# Shaping a minibinder for a bacterial PTS EIIB protein

The target is a bacterial PTS EIIB type-2 domain-containing protein.

Target sequence: MKKLMIMCGSGVATSTVVMGKVKQWLADEGLESQVKLYQSKVAEEVNHIDDYDIVVSTTLVPDNIKDKVINGVPLLTGMGSDQVFEEIKKEIEA

Starting binder: SAEEEMALLGVSSKEELRELRREAMQEIFQEVLALLGLPEEPPSEEEMIRFMERLAKETRDPEIRQKILEFFAIRRMFLRILNSQ

Co-folded model of the target and the binder:
């Protein structure tokens, strides 16, 4: 069971949109049973990033955690979503 | 279906969906104001749209332009769901 965190900036509305798209993708791929989804703000999670297996953000993150975070902006726009989902799938299977 | 998409977003009514749309647009708008160094007041949805349309004509900053694309992409997604049969 992998822990997948989805973060946004000042609120949770954009992460809620991304959460919905990720849930749909997990269902389409048959991966729902392998992943537990979490939703939070970057400011709340910056000191807890290592508690999660996979981290996606729709907003800027501090430089000290950038290498641990997948850029989720393509999931908001719908342009380039496949690349983000490939990155997530790689981490699920790791 | 619209019902399936609303369930994935955690909303159970079109009113909740409109609220989520407004909140998501406000989040992106506030990020643009922060990038511009401007103080913020919570504007109406119509005011946000007019500001972002004007800014799209004036700015060449790629980070700001990306946020403008996100703003209108989110609005289009929600309107599609709201207008579904």
């Amino acid at each position: 069971m992998k822990k997948l965190m989805i973060m946004c900036g000042s609120g949770v509305a954009t992460s809620t949109v991304v959460m919905g798209k990720v849930k749909q993708w997990l269902a389409d791929e048959g991966l729902e049973s392998q992943v537990k989804l979490y939703q939070s703000k970057v400011a709340e999670e910056v000191n807890h990033i290592d508690d999660y297996d996979i981290v996606v953000s729709t907003t800027l993150v501090p430089d000290n955690i950038k290498d641990k975070v997948i850029n989720g902006v393509p999931l908001l726009t719908g342009m380039g979503s496949d690349q983000v989902f490939e990155e997530i799938k790689k981490e699920i299977e790791a | 279906s619209a019902e399936e998409e609303m369930a994935l977003l955690g909303v159970s009514s079109k009113e909740e969906l409109r609220e989520l749309r407004r909140e998501a647009m406000q989040e992106i708008f506030q990020e643009v104001l922060a990038l511009l160094g401007l103080p913020e007041e919570p504007p109406s949805e119509e005011e946000m749209i007019r500001f972002m349309e004007r800014l799209a004509k004036e700015t060449r900053d790629p980070e700001i332009r990306q946020k403008i694309l996100e703003f209108f992409a989110i609005r289009r997604m929600f309107l599609r769901i709201l207008n579904s049969q």

Every structure and binding outcome here is computed; nothing has been measured.

## Helices 1 and 2 of the binder

The binder's Leu9 rests against the target's Val17. Where does L9M belong: stronger binder, weaker binder or no change? No change is predicted, so the starting design remains the incumbent, the best so far. Methionine keeps the same contact, suggesting that either flexible hydrophobic side chain serves.

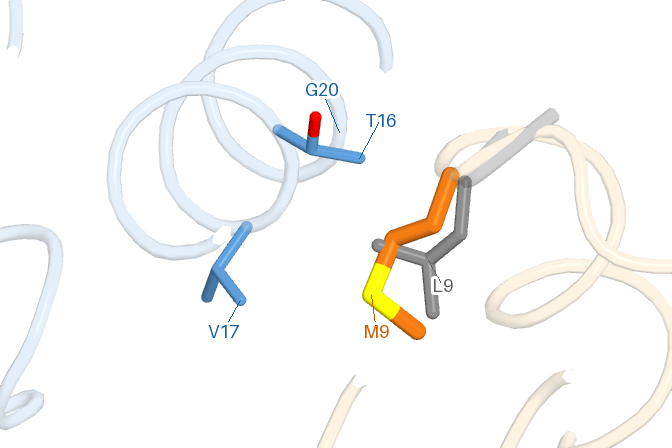
L9M near target Thr16, Val17 and Gly20, with the old side chain gray, the new one orange and target residues blue. Throughout, dashed lines are the polar contacts of just the one model drawn; the description keeps to bonds found in a majority of the models.

The binder's Ala24 sits against target Ala13, while Ser84, in a binder loop, makes no lasting contact. Is binding enhanced by A24T with S84N? No, predicted binding is diminished. Thr24 adds target Thr14, but the binder's Leu8, Leu20 and Glu27 each lose some packing. The branched side chain may nudge its neighbours away, though the two changes are not separated.

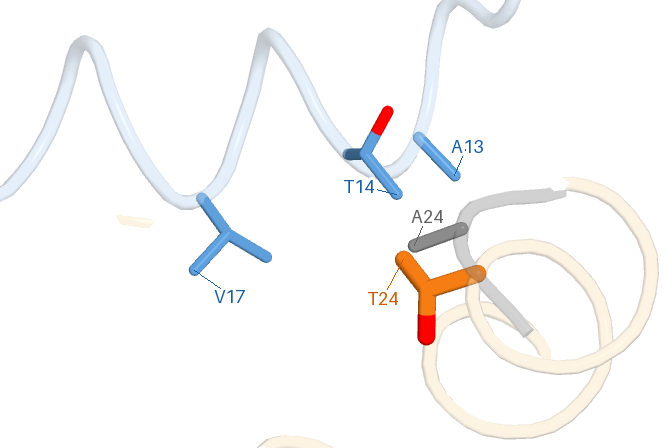
A24T beside target Ala13, Thr14 and Val17.

The binder's Ile28 leans on target Thr14. Would you keep I28Q or drop it? Drop it; modelled binding suffers. Glutamine only grazes target Thr14 and Thr58, and a polar amide probably covers the threonine's methyl group less well than isoleucine does.

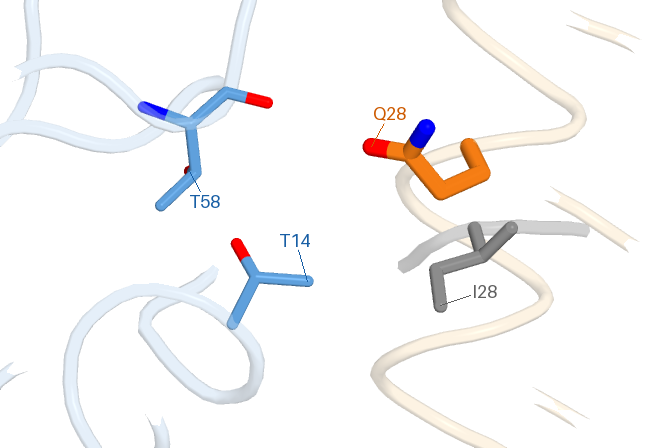
I28Q with target Thr14 and Thr58.

## Helix 4 alongside helix 2

On helix 4, the binder's Met77 meets target Val17. Does the binder hold the target better with M77I? No, worse, by prediction. Isoleucine leaves that valine and merely brushes target Lys21 and Leu76. Methionine's longer, unbranched reach seems to matter.

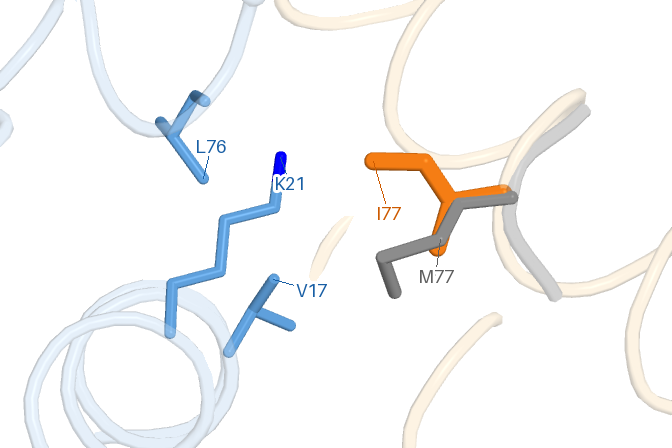
M77I among target Val17, Lys21 and Leu76.

The binder's Ala24 touches target Ala13, and its Gln66 touches target Val73. Is it true that A24T with Q66Y would impair recognition? True, predicted recognition is severely impaired. The variant cannot be placed reliably on the target, so no contacts explain the loss. Added bulk at either site could be responsible.

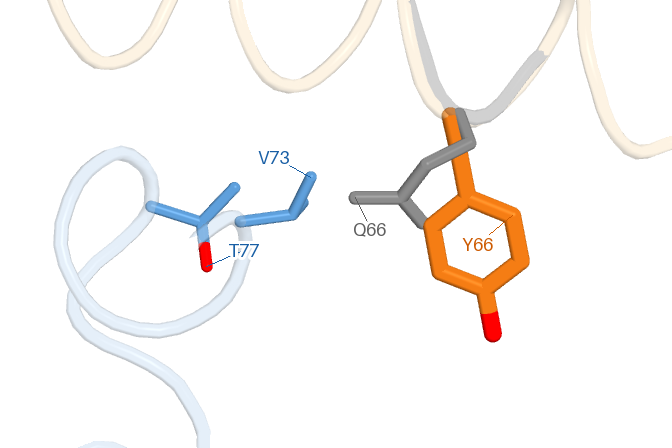
Q66Y, laid onto the earlier design's pose, near target Val73 and Thr77.

The binder's Leu20 covers target Ala13 and Thr16, and its Ile74 lies against target Val17 and Leu76. Does L20Q with I74L damage binding? It does; computed binding suffers greatly. No dependable bound arrangement emerges. One change makes a hydrophobic contact polar and the other reshapes one, and this trial cannot divide the blame.

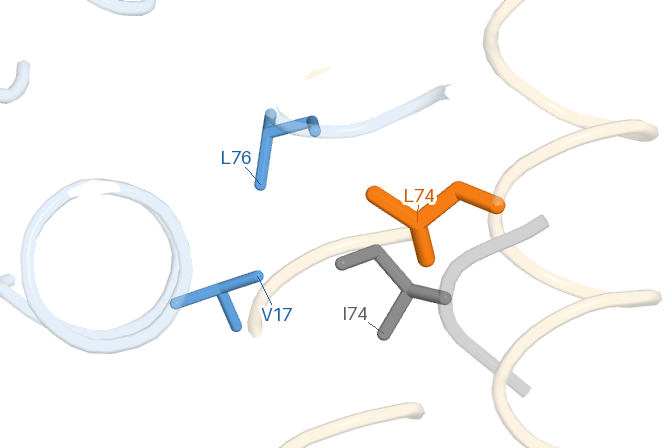
I74L beside target Val17 and Leu76.

Which bin suits A24V with I64V, given that binder Ala24 meets target Ala13 and binder Ile64 has no stable contact: stronger, weaker or unchanged? Weaker, in the prediction. Val24 also reaches target Thr14, but binder Leu8 loses target Lys23 and binder Ile74 loses target Val17. Valine resembles threonine in shape, so size looks a likelier problem than polarity.

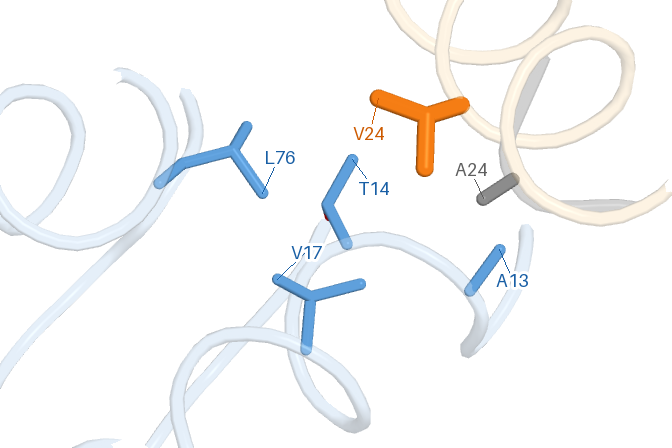
A24V among target Ala13, Thr14, Val17 and Leu76.

## The glutamates of helix 2 and the flank of helix 1

The binder's Glu27 hydrogen-bonds to the backbone of target Val12, Ala13 and Thr14, and to that threonine's side chain. Binder Gln66 rests on target Val73. Is binding enhanced by E27M with Q66I? No, it is predicted to fall sharply, and the binder finds no convincing placement. A carboxylate suits the exposed backbone amides at the start of a target helix, and methionine cannot imitate it. That is a plausible cause, although Q66I may contribute.

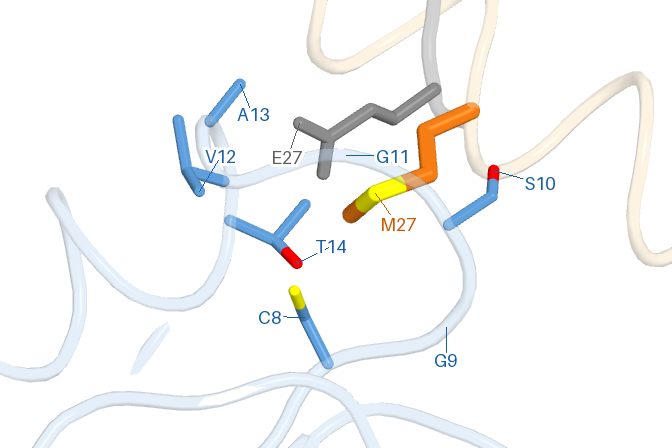
E27M beside the target stretch from Cys8 to Thr14.

The binder's Leu8 lies along target Lys23 and Gln24, with binder Ala24 on target Ala13. Would you keep L8A with A24T? Drop it; expected binding suffers. The bound geometry is uncertain, so lost leucine packing is only a guess, particularly as A24T appears in other losing variants.

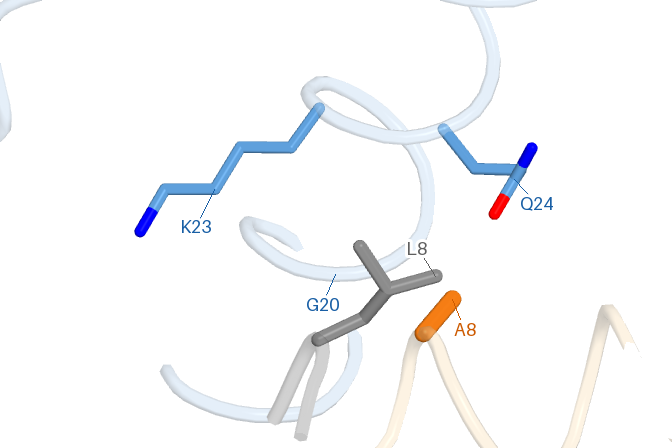
L8A near target Gly20, Lys23 and Gln24.

The binder's Glu31 hydrogen-bonds to target Thr59, and its Glu63 skims target Leu60. Is binding better with E31R and E63Q? No, it is modelled as worse, and the starting design is still the incumbent. Arg31 also bonds to that threonine, Gln63 has no regular partner, and binder Met77 gains target Lys21. These contacts do not explain the decline.

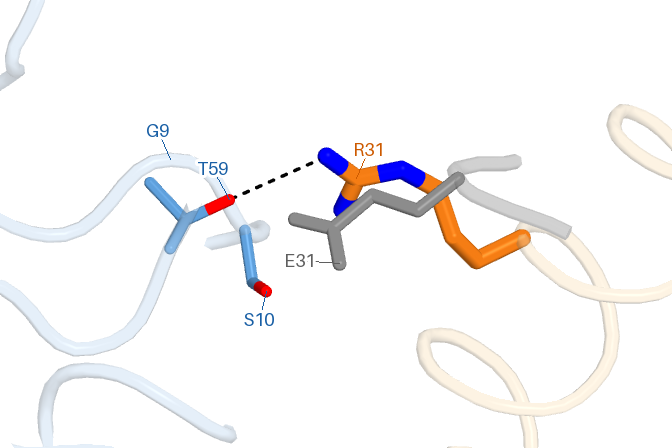
E31R with target Gly9, Ser10 and Thr59.

## Binder position 73 and the start of helix 1

The binder's Ala73 touches target Thr77. Suppose someone claims that A73V would impair recognition: is that true? Not true; predicted recognition improves, and this variant becomes the incumbent. Valine keeps the contact, while binder Leu20, Ala24 and Leu69 gain target Val17, Thr14 and Met79 respectively, though binder Ile74 loses target Val17. Alanine apparently leaves room that a larger side chain can use.

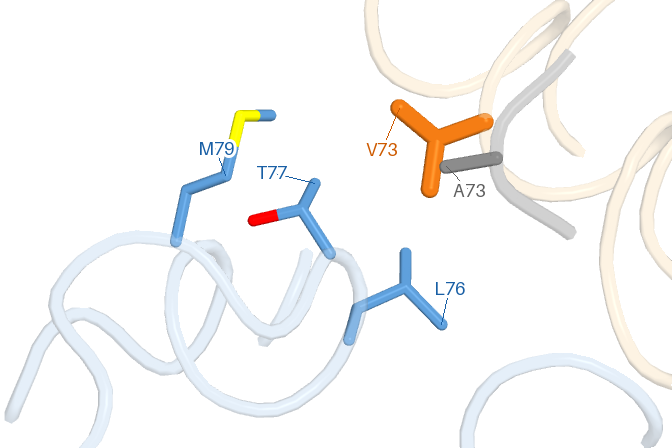
A73V near target Leu76, Thr77 and Met79.

The binder's new Val73 sits on target Thr77, and its Leu79 has no consistent target contact. Does V73H with L79E damage binding? It doesn't; computed binding improves, and both changes are carried forward. His73 hydrogen-bonds to target Lys21 and nestles against target Leu76, Thr77 and Gly78, while Glu79 stays unengaged. A ring offering both surface and a polar bond is the likelier source of the gain, though it is not tested alone.

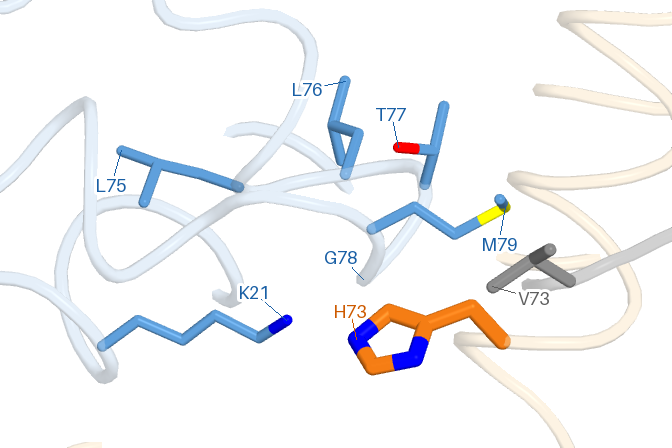
V73H with target Lys21 and the stretch from Leu75 to Met79.

Neither Glu4 on the binder's helix 1 nor Glu45 on its helix 3 holds a target contact. Is the variant with E4R and E45I stronger, weaker or unchanged? Stronger, by prediction, and it becomes the incumbent. Arg4 forms a salt bridge with target Asp28, while Ile45 finds no partner. Placing a positive charge near a target acid plausibly helps, but a contribution from E45I cannot be excluded.

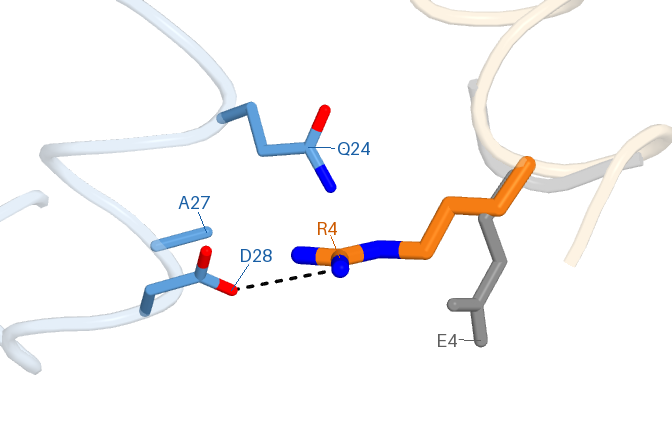
E4R near target Gln24, Ala27 and Asp28.

## Across the faces of helices 2 and 4

In the incumbent, Ala24 touches target Ala13, and Glu70 lies against target Leu76 and Thr77. Is binding enhanced by A24V with E70P? No, modelled binding is greatly diminished. Val24 spreads onto target Thr14 and Val17, Pro70 keeps only target Thr77, and binder Arg4 loses its salt bridge. Proline may distort helix 4, and valine may crowd its site.

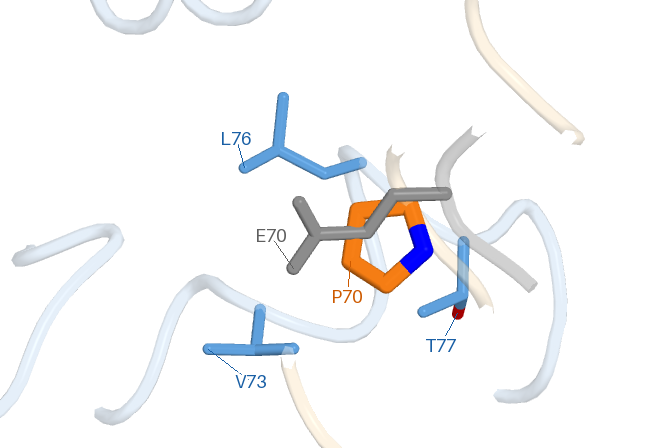
E70P beside target Val73, Leu76 and Thr77.

The binder's Ile28 still rests on target Thr14. Would you keep I28S or drop it? Drop it; predicted binding suffers badly. Serine makes no sustained contact, and even the salt bridge from binder Arg4 disappears. Together with I28Q, this suggests that the site needs hydrophobic bulk.

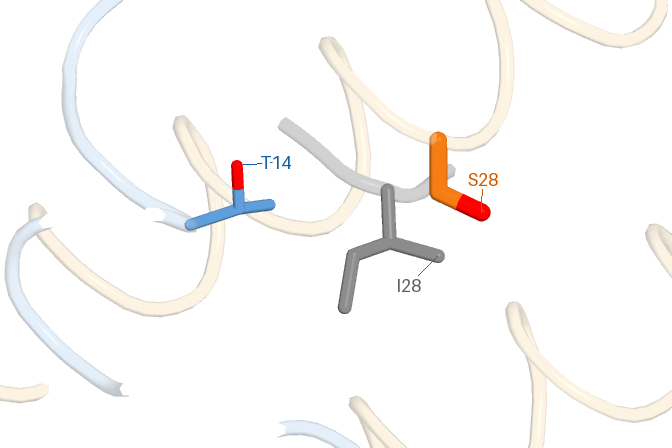
I28S next to target Thr14.

The binder's Ser13, in a loop, has no regular target partner, while its His73 bonds to target Lys21 and contacts target Thr77 and Gly78. Is binding better with S13T and H73A? No, far worse in the prediction. Binder Thr13 remains unengaged, Ala73 retains only target Thr77, and binder Arg4 loses its salt bridge. Removing the ring is the probable cause, consistent with the earlier gains at this position.

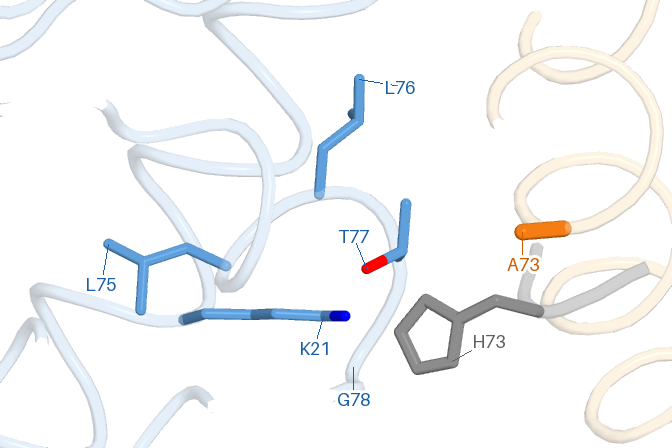
H73A with target Lys21 and the stretch from Leu75 to Gly78.

Binder Leu20 covers target Ala13 and Thr16, and binder His73 engages target Lys21, Thr77 and Gly78. Is it true that L20Q with H73Q would impair recognition? True, computed recognition is heavily impaired. There is no trustworthy complex to inspect. Glutamine may be a poor substitute for the ring, but L20Q also appears in an earlier steep loss.

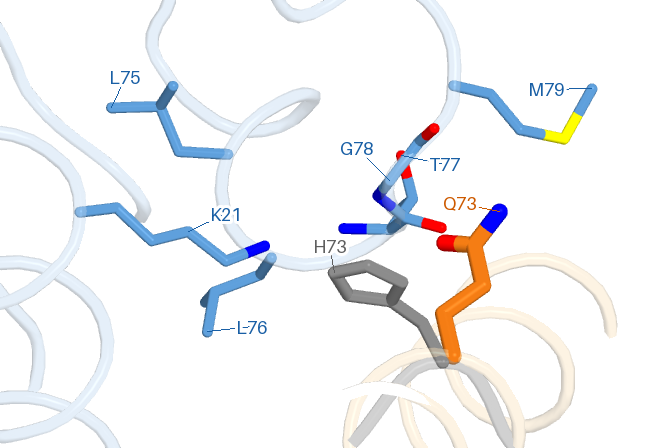
H73Q, laid onto the earlier design's pose, near target Lys21 and Leu75 to Met79.

Binder Glu27 still hydrogen-bonds to target Val12, Ala13 and Thr14, and binder Gln66 meets target Val73. Does E27L with Q66V damage binding? It does; expected binding suffers severely, and the binder's position becomes unclear. Leucine, like methionine, cannot replace the carboxylate's hydrogen bonds. That likely matters, although both trials also alter binder Gln66.

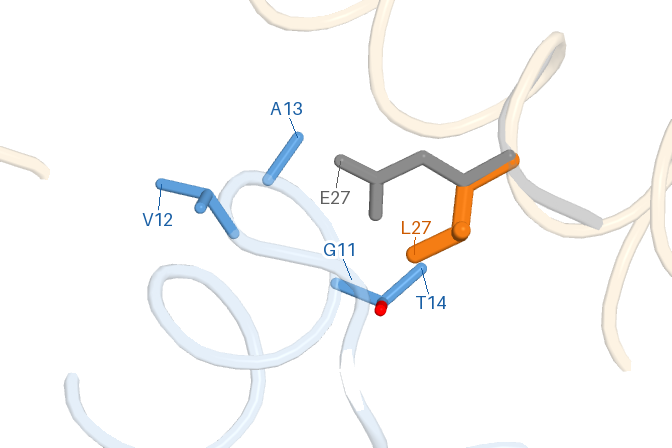
E27L, laid onto the earlier design's pose, beside target Gly11 to Thr14.

## The whole interface

The best design carries E4R, E45I, A73H (by way of valine) and L79E. It is predicted to bind far better than the start, with a confidently modelled interface.

Final binder: SAEREMALLGVSSKEELRELRREAMQEIFQEVLALLGLPEEPPSIEEMIRFMERLAKETRDPEIRQKILEFFHIRRMFERILNSQ

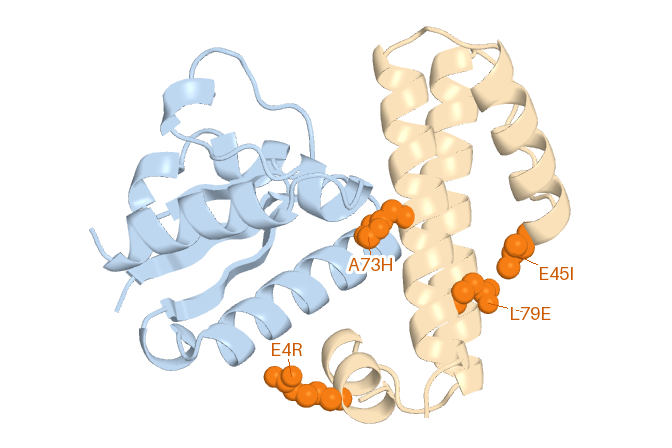
The final complex, with the target pale blue, the binder pale orange and side chains that differ from the start as orange spheres.

What, then, does this target want? Around the target's Val12 to Thr14, the predictions favor a binder with Glu27 accepting hydrogen bonds, a small Ala24, and hydrophobic Leu20 and Ile28. Target Val17 gathers the binder's Leu9, Ile74, Met77 and Phe78, with methionine tolerated at position 9. Farther along that target helix, binder Leu8 covers target Lys23 and Gln24, and a positive Arg4 pairs with target Asp28.

Against the target's Val73 to Met79, the favored binder presents Gln66, Leu69, Glu70 and a histidine at 73 that also bonds to target Lys21. The predictions argue most directly against polar residues at binder position 28 and isoleucine at 77. Less certainly, because these changes come in pairs, they discourage enlarging the binder's Ala24, trimming Leu8 or His73, making Leu20 polar or Glu27 hydrophobic, replacing Gln66, reversing the charge of Glu31, and putting proline at 70.